Substitutions in an antibody Fv against a fungal inhibitor I9 domain-containing protein

The target was an inhibitor I9 domain-containing protein from Sclerotiniaceae, possibly a single domain of it. All structures and outcomes described here were predicted by a model, and none came from an experiment.

Target sequence: MPQYIITVGEDSTKSKAPEKYEAAVKDIKEKGGSVADEFDWGFIVNFPDDSISVSSIMENKTYETIEDGNGKVTTQNK

Starting design: VH: QVQLVQSGAEVKKPGASVKVSCKASGYTFTEHGMNWVRQAPRQGLEWMGMILLRSGVTRYAQKFKDRVTMTRDTSTSTVYMELSSLRSEDTAVYYCARSLTYDTRLAFDYWGQGTLVTVSS VL: DIVMTQTPLSLSVTPGQPASISCRSSESLVDARGNNKLYWYLHKPGQPPQLLIYLASNRYSGVPDRFSGSGSGTDFTLKISRVEAEDVGVYYCMQSDGPPMTFGGGTKVEIK

The two are predicted to dock like this:
């Protein structure tokens, strides 16, 4: 099962913006993923097979970077 | 064999900057985070910040945010910590410490040998 | 910042006797998954710090089983069932639940 490492922006961390952070966790679950671990500035997520694209995840502007299971890093556009 | 080898001791004057390097070997450099922790004479350990080595994302302790910059060069497996506007209270041993970022437990399992930075007028 | 308070500040132990070090945090260290984000390190003279215990109670690879960690929430303990000469150094707890990561003030362990 591919794992993604997602970071959130500095103003969206669990400590600074817990409601925004929890909304991000909910967003992942609504997209069919599961949160494997949480840390202050991000989380590790699993998605079944090829059920989601990085570009689809990055539509949520809360996320700063996504590292996919092959180690490719995608950074949020503005 | 995991190794973190730091650059040598530095003597600086107040107001100067120092850039300490930490070269990693024996593991896949980009699969971890790197932290910087310092210890002033007769003091405890103080976390300064971290960098995720694949993405380059940094997080700094608020105390250092305006003076510290952490960077990495993935081609040489080297992390850098630069501290500017040095004061005498910045005299300390500076350690790099690898974190288990992809394990998410943020334990510092391997540490560099330390770099003494002395700031004296 | 989460304040980490260690007691005692120093500990003088006869070889072969147990030792116990306390670490208290100003806030709970339990994350949403139920993990206690607390770690123990040993800083031996002339060496960099080394990891002993992660997530309050898990021994890091290669750490002797005479070391054990326990506790939850705000109160944590490191125990050494039988102190050996190689255990001399300063012990630090660290939390990673809330940035900045913060350390206790240290407990110096020595042989008498």
């Amino acid at each position: 099962m591919p794992q993604y490492i997602i970071t959130v922006g500095e103003d969206s961390t669990k400590s600074k913006a817990p409601e925004k952070y929890e909304a991000a966790v909910k967003d992942i679950k609504e997209k069919g993923g599961s949160v494997a671990d949480e840390f202050d500035w991000g989380f590790i997520v699993n998605f079944p097979d090829d059920s989601i694209s990085v570009s689809s995840i990055m539509e949520n502007k809360t996320y700063e970077t996504i590292e996919d299971g092959n180690g490719k890093v995608t950074t949020q556009n503005k | 064999q995991v190794q973190l080898v730091q650059s040598g001791a530095e003597v600086k004057k107040p107001g100067a900057s120092v850039k300490v390097s930490c070269k990693a070997s024996g593991y896949t450099f980009t699969e971890h985070g790197m932290n910087w922790v310092r210890q002033a004479p007769r003091q405890g350990l103080e976390w300064m910040g971290m960098i995720l080595l694949r993405s380059g994302v940094t997080r700094y302790a608020q105390k250092f945010k305006d003076r510290v910059t952490m960077t990495r060069d993935t081609s040489t497996s080297t992390v850098y910590m630069e501290l500017s506007s040095l004061r005498s209270e910045d005299t300390a041993v500076y350690y790099c410490a690898r974190s288990l970022t992809y394990d998410t437990r943020l334990a510092f399992d391997y540490w560099g040998q330390g770099t003494l930075v002395t700031v004296s007028s | 910042d989460i304040v980490m308070t260690q007691t005692p500040l120093s500990l003088s132990v006869t070889p072969g006797q147990p030792a116990s070090i306390s670490c208290r945090s100003s806030e709970s260290l339990v994350d949403a998954r139920g993990n206690n984000k607390l770690y123990w390190y040993l800083h031996k003279p002339g060496q960099p710090p080394q990891l002993l215990i992660y997530l309050a109670s898990n021994r890091y690879s290669g750490v002797p089983d005479r070391f054990s960690g326990s506790g939850s929430g705000t109160d944590f303990t490191l125990k050494i069932s039988r102190v050996e000469a190689e255990d001399v150094g300063v012990y630090y707890c660290m939390q990673s639940d809330g940035p900045p990561m913060t350390f206790g003030g240290g407990t110096k362990v020595e042989i008498k």

Residues are numbered sequentially along each chain, and the antibody's are marked VH or VL.

The starting design sat across the target's strands and nearby loops, on a surface rich in acidic side chains. In CDR-H2, VH Arg54 and VH Arg59 formed salt bridges with target Glu67 and Glu64, respectively, while VH Met50 lay against target Trp41. From CDR-H3, VH Tyr102 met target Ile5 and Glu67. CDR-L1 ran alongside target Ala36 to Glu38, and CDR-L3 reached target Ser15 and Asp40. Each step modified the best design so far, called the incumbent, and was compared with it.

1. VL A32S left predicted affinity about the same. In CDR-L1, the alanine had only grazed target Lys14 and Glu38, whereas the serine formed a hydrogen bond to that glutamate. Such a bond may do little more than replace bonds to water. The starting design remained the incumbent.

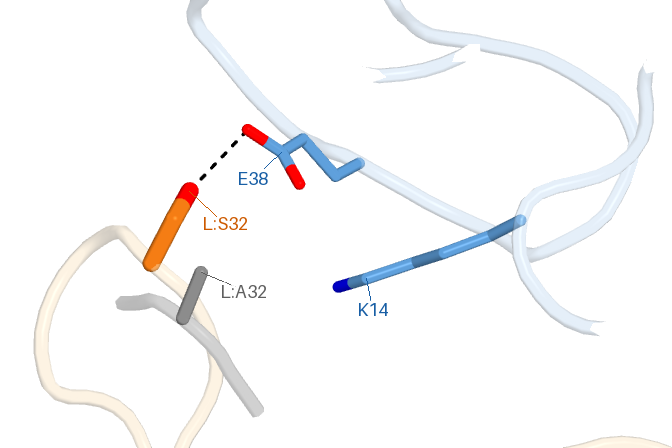
VL A32S is shown with the old side chain in gray, the new one in orange, and target Lys14 and Glu38 in blue. Only one of the repeated predictions is pictured each time, with dashes for its possible hydrogen bonds; only those that persist from model to model count as bonds in the text.

2. With VH R59F, predicted affinity fell. This CDR-H2 arginine had paired with target Glu64, rested against target Glu10 and Trp41, and donated a hydrogen bond to the backbone of target Val8. The variant could not be placed reliably, so its contacts were unknown. Phenylalanine supplies neither a charge nor a side-chain hydrogen bond, a plausible reason for the loss.

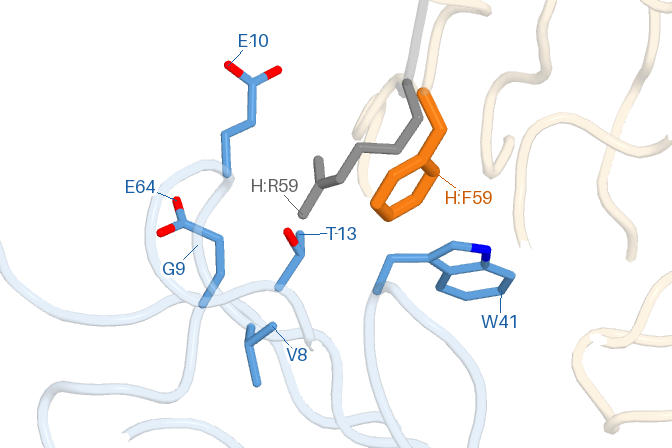
VH R59F is shown near target Val8, Glu10, Trp41 and Glu64.

3. VH R59G + VH Y102F brought a predicted loss. Glycine removed the same arginine side chain, and phenylalanine removed the CDR-H3 hydroxyl that had bonded to target Glu67. The binding arrangement was again uncertain. The result fitted a need for VH Arg59, but the effects of the two substitutions could not be separated.

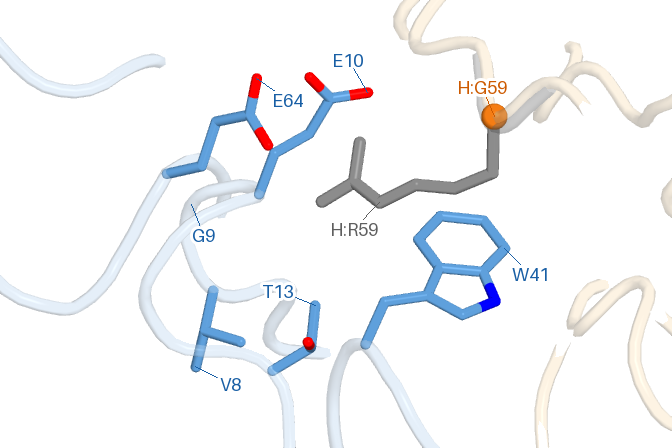
VH R59G is overlaid on the earlier design's pose, near target Val8, Glu10, Trp41 and Glu64.

4. VH R105K + VL P99L produced a large predicted gain. In CDR-H3, the arginine had made no lasting contact, but the lysine lay against target Asp37 and formed a salt bridge with it. In CDR-L3, the proline had touched target Ser15 and Asp40, whereas the leucine covered target Asp40 and Trp41. VH Leu100 and VH Leu106 also settled against target Phe39, while VH Tyr102 lost its contact with target Ile5 and its hydrogen bond to target Glu67. Both the charge pairing and the burial of aromatic surface may have helped, though neither substitution was tested alone. The pair was carried forward in the new incumbent.

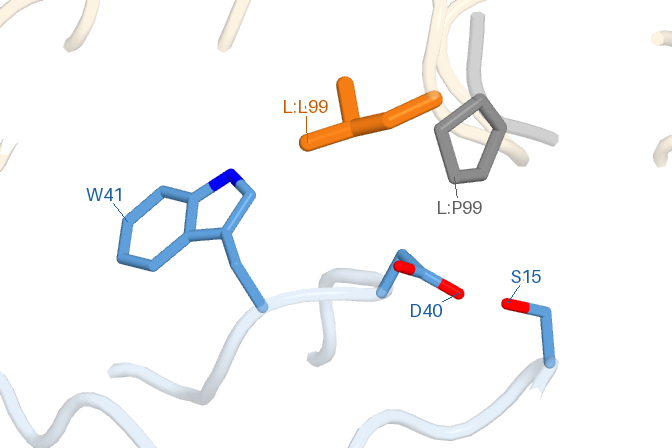
VL P99L is shown beside target Ser15, Asp40 and Trp41.

5. VL M101Y was expected to hurt. The CDR-L3 methionine had no consistent target partner, and the tyrosine only brushed target Trp41. VH Tyr102 regained its earlier contacts and VH Thr104 formed a hydrogen bond to target Asp37, but VH Lys105 lost its packing and salt bridge with that aspartate. This exchange may have been unfavorable, and the incumbent stayed.

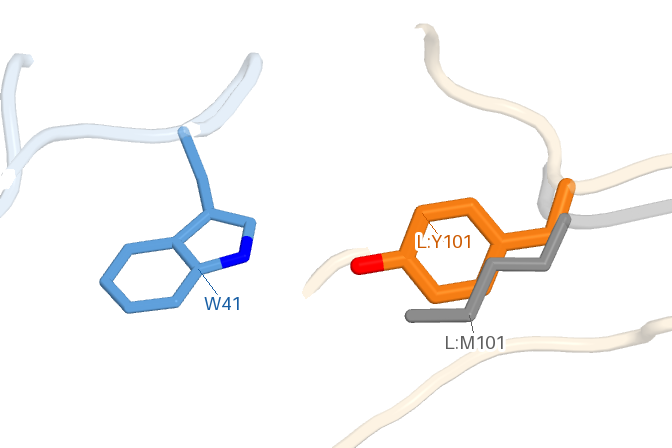
VL M101Y is shown beside target Trp41.

6. After VH L52V, predicted affinity fell sharply. Both side chains touched target Trp41 from CDR-H2, and the contact changes appeared in CDR-H3. VH Leu100 left target Phe39, VH Lys105 let go of target Asp37, and VH Asp103 came close to that like-charged residue. The shorter, beta-branched valine may have altered how the Fv was seated.

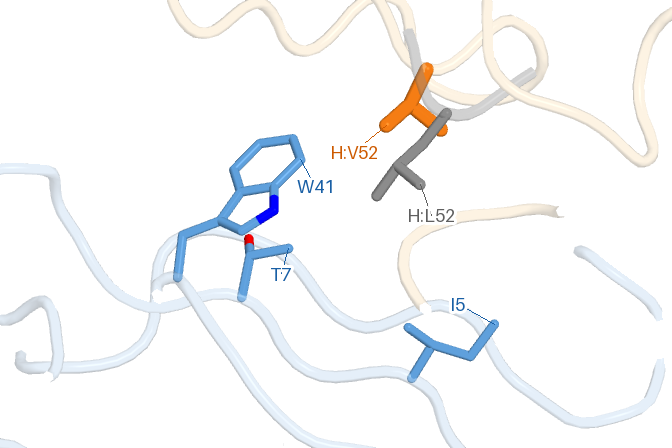
VH L52V is shown with target Ile5, Thr7 and Trp41.

7. VL D31G decreased predicted affinity. The CDR-L1 aspartate had sat near target Asp37, an apparent repulsion, and the glycine made no regular contact. The contacts did not explain the loss, although glycine might have made the loop too flexible.

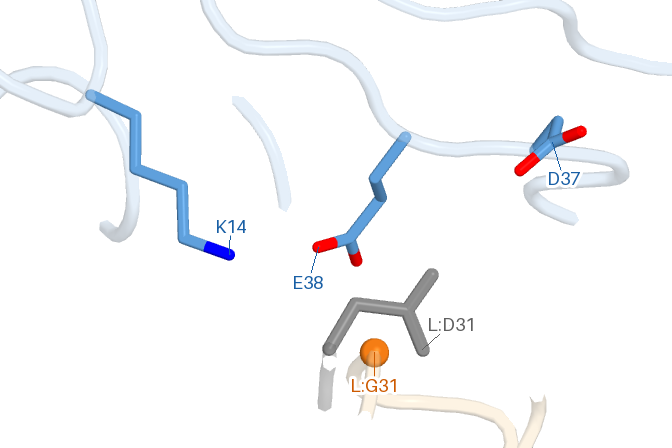
VL D31G is shown with target Lys14, Asp37 and Glu38.

8. VH L52M gave a large predicted loss. Methionine still met target Trp41, but VH Leu100 no longer lay against target Phe39, nor VH Lys105 against target Asp37. Since both a shorter and a longer hydrophobic side chain fared badly, leucine's particular shape probably mattered here.

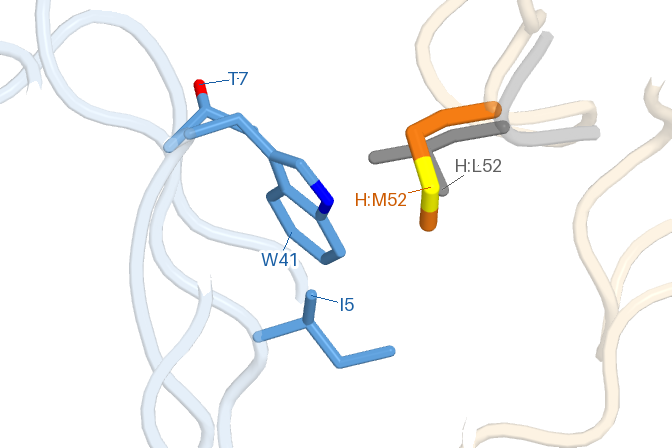
VH L52M is shown with target Ile5, Thr7 and Trp41.

9. With VL R33F, predicted affinity decreased. In the incumbent, this CDR-L1 arginine bonded to the backbone of target Val35 and leaned on target Ala36. Phenylalanine lay against target Val35 and Glu38 without the hydrogen bond. A neutral ring probably suited this acidic stretch less well than a positively charged donor.

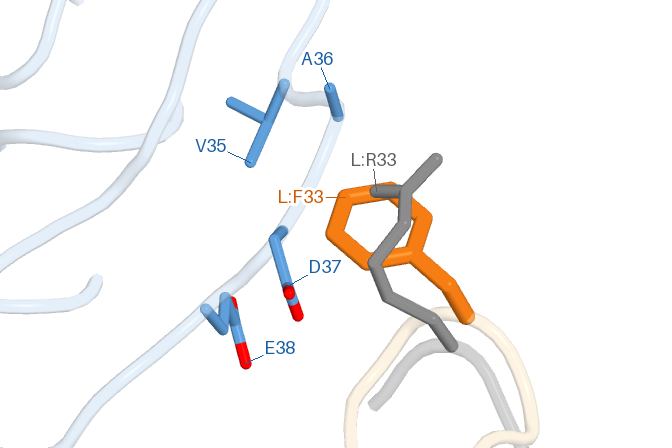
VL R33F is shown alongside target Val35, Ala36, Asp37 and Glu38.

10. VH V57T led to a predicted loss. The CDR-H2 valine had rested on target Thr65, while threonine only skimmed target Thr7, Glu64 and Thr65. The two side chains are similar in size, so exchanging a methyl for a hydroxyl likely weakened a small nonpolar contact.

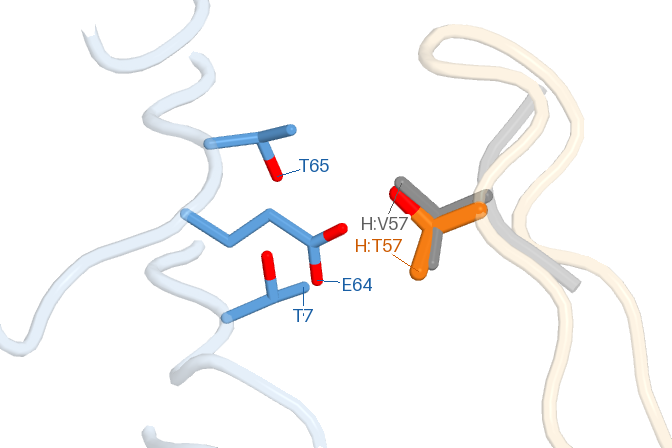
VH V57T is shown near target Thr7, Glu64 and Thr65.

11. VH L106F was expected to hurt binding. The CDR-H3 leucine had touched target Phe39, and phenylalanine reached target Trp41 as well. However, VH Leu100 lost target Phe39, and VH Lys105 lost its packing and salt bridge with target Asp37. The larger ring seemed to gain its contact at its neighbors' expense.

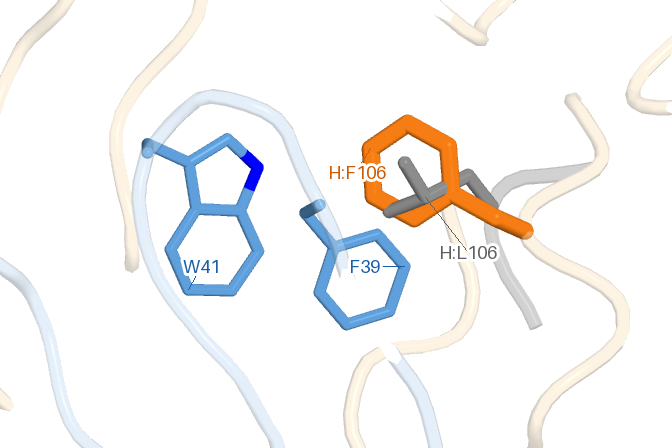
VH L106F is shown with target Phe39 and Trp41.

12. With VH T101L, predicted affinity rose. The CDR-H3 threonine had made no stable contact, whereas leucine reached target Trp41. VH Val57 added a contact with target Glu64 and VH Tyr102 one with target Ile44, although VH Leu100 left target Phe39. A nonpolar side chain probably helped shield the tryptophan from water. This design became the incumbent, retaining both substitutions from step 4.

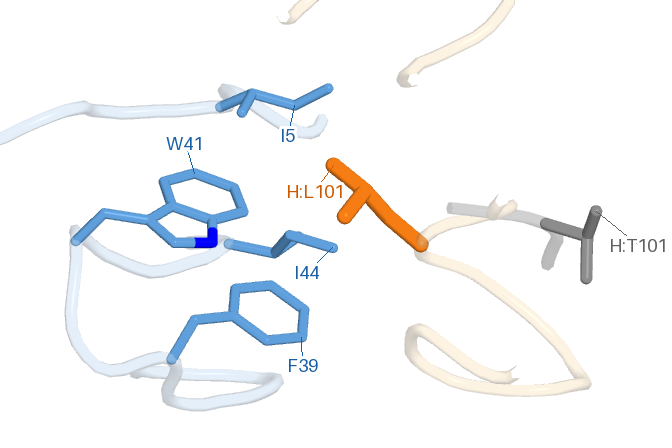
VH T101L is shown with the old binder overlaid on the new pose, near target Ile5, Phe39, Trp41 and Ile44.

13. VH L101W decreased predicted affinity. Tryptophan extended the leucine's contact with target Trp41 to target Ile5 and Phe39, and VH Leu106 also reached target Trp41. These added contacts did not account for the loss, though the bulky ring may have fitted with some strain. Leucine was kept.

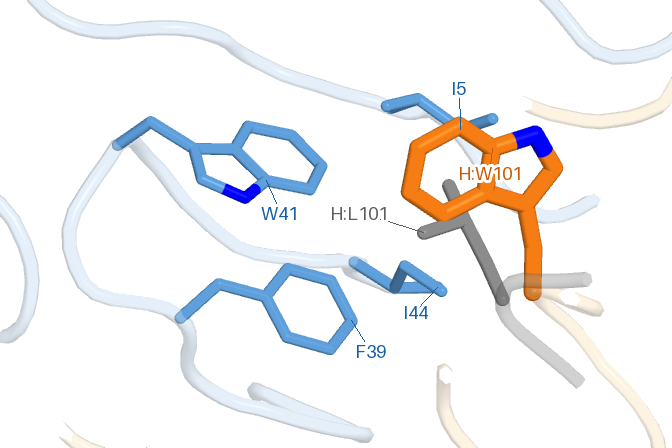
VH L101W is shown among target Ile5, Phe39, Trp41 and Ile44.

14. VL M101Y increased predicted affinity this time. Where methionine had lacked a steady partner, tyrosine formed a hydrogen bond to target Trp41. VL Arg33 also moved from target Ala36 to lie against target Glu38 in a salt bridge. The only sequence difference from step 5 was VH T101L, which may have allowed the tyrosine and tryptophan to line up. The substitution joined the incumbent.

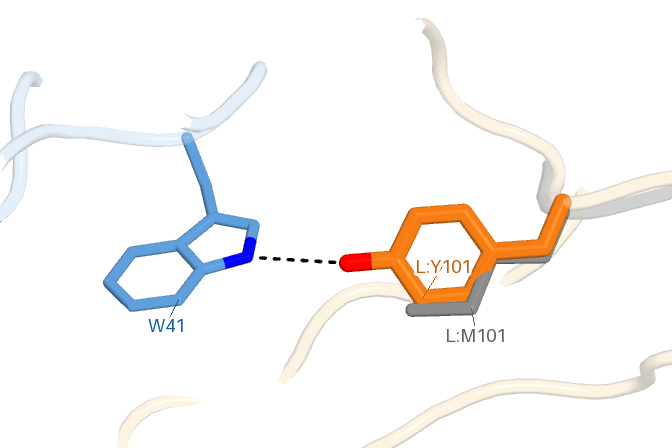
VL M101Y is shown next to target Trp41.

15. VH R54H resulted in a predicted loss. Like the CDR-H2 arginine, histidine lay against target Glu67, Gly71 and Val73, but it replaced the salt bridge with hydrogen bonds to target Glu67 and the backbone of target Gly71. Among other shifts, VH Leu101 lost the contacts it had by then made with target Ile5 and Phe39. Histidine is mostly neutral, so the missing charge was a likely cause. The incumbent was retained.

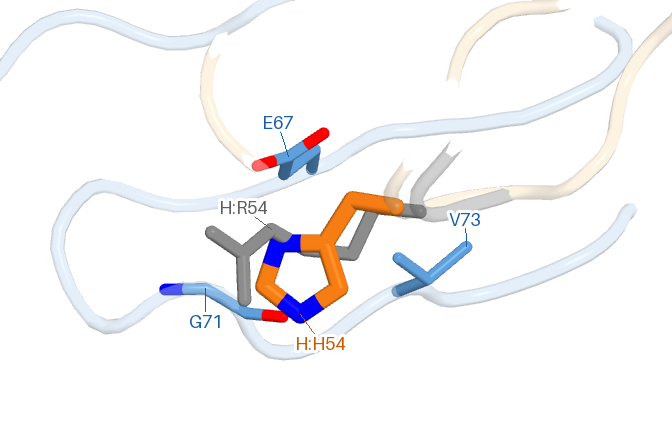
VH R54H is shown with target Glu67, Gly71 and Val73.

The best design was that of step 14, carrying VH T101L + VH R105K + VL P99L + VL M101Y. It showed a large predicted gain over the start, and its interface was modelled with confidence.

Final design: VH: QVQLVQSGAEVKKPGASVKVSCKASGYTFTEHGMNWVRQAPRQGLEWMGMILLRSGVTRYAQKFKDRVTMTRDTSTSTVYMELSSLRSEDTAVYYCARSLLYDTKLAFDYWGQGTLVTVSS VL: DIVMTQTPLSLSVTPGQPASISCRSSESLVDARGNNKLYWYLHKPGQPPQLLIYLASNRYSGVPDRFSGSGSGTDFTLKISRVEAEDVGVYYCMQSDGLPYTFGGGTKVEIK

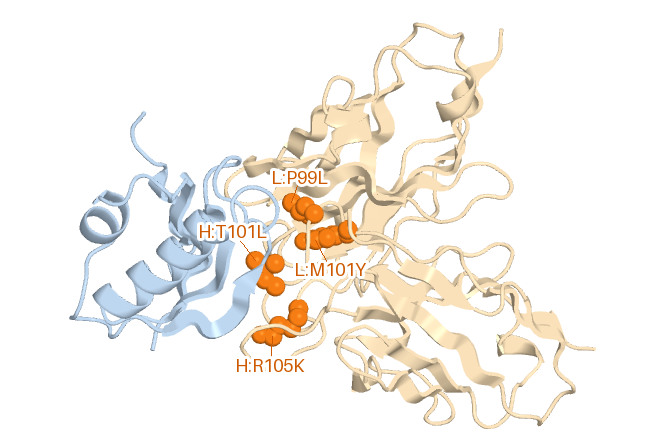
The whole final complex is shown with the target in pale blue, the binder in pale orange, and the side chains that differ from the start as orange spheres.

The predictions favored a binder that surrounded target Trp41 and nearby Phe39 and Ile5 with medium-sized nonpolar side chains. VH Met50, VH Leu52, VH Leu101, VH Leu106 and VL Leu99 filled that role, with VH Tyr102 against target Gln3, Ile5 and Ile44, and VH Val57 on target Thr65. VL Tyr101 added a hydrogen bond, but was expected to help only once VH Leu101 was present.

Around that patch, the predictions favored positive charges facing the target's acids: VH Arg54 at target Glu67, VH Arg59 at target Glu64, VH Lys105 and VL Lys37 at target Asp37, and VL Arg33 at target Glu38. They weighed against replacing those arginines with neutral residues, reshaping VH Leu52, making VH Val57 polar or reducing VL Asp31 to glycine. At VH positions 101 and 106, they preferred leucine to the larger aromatic rings tried, even though those touched more of the target.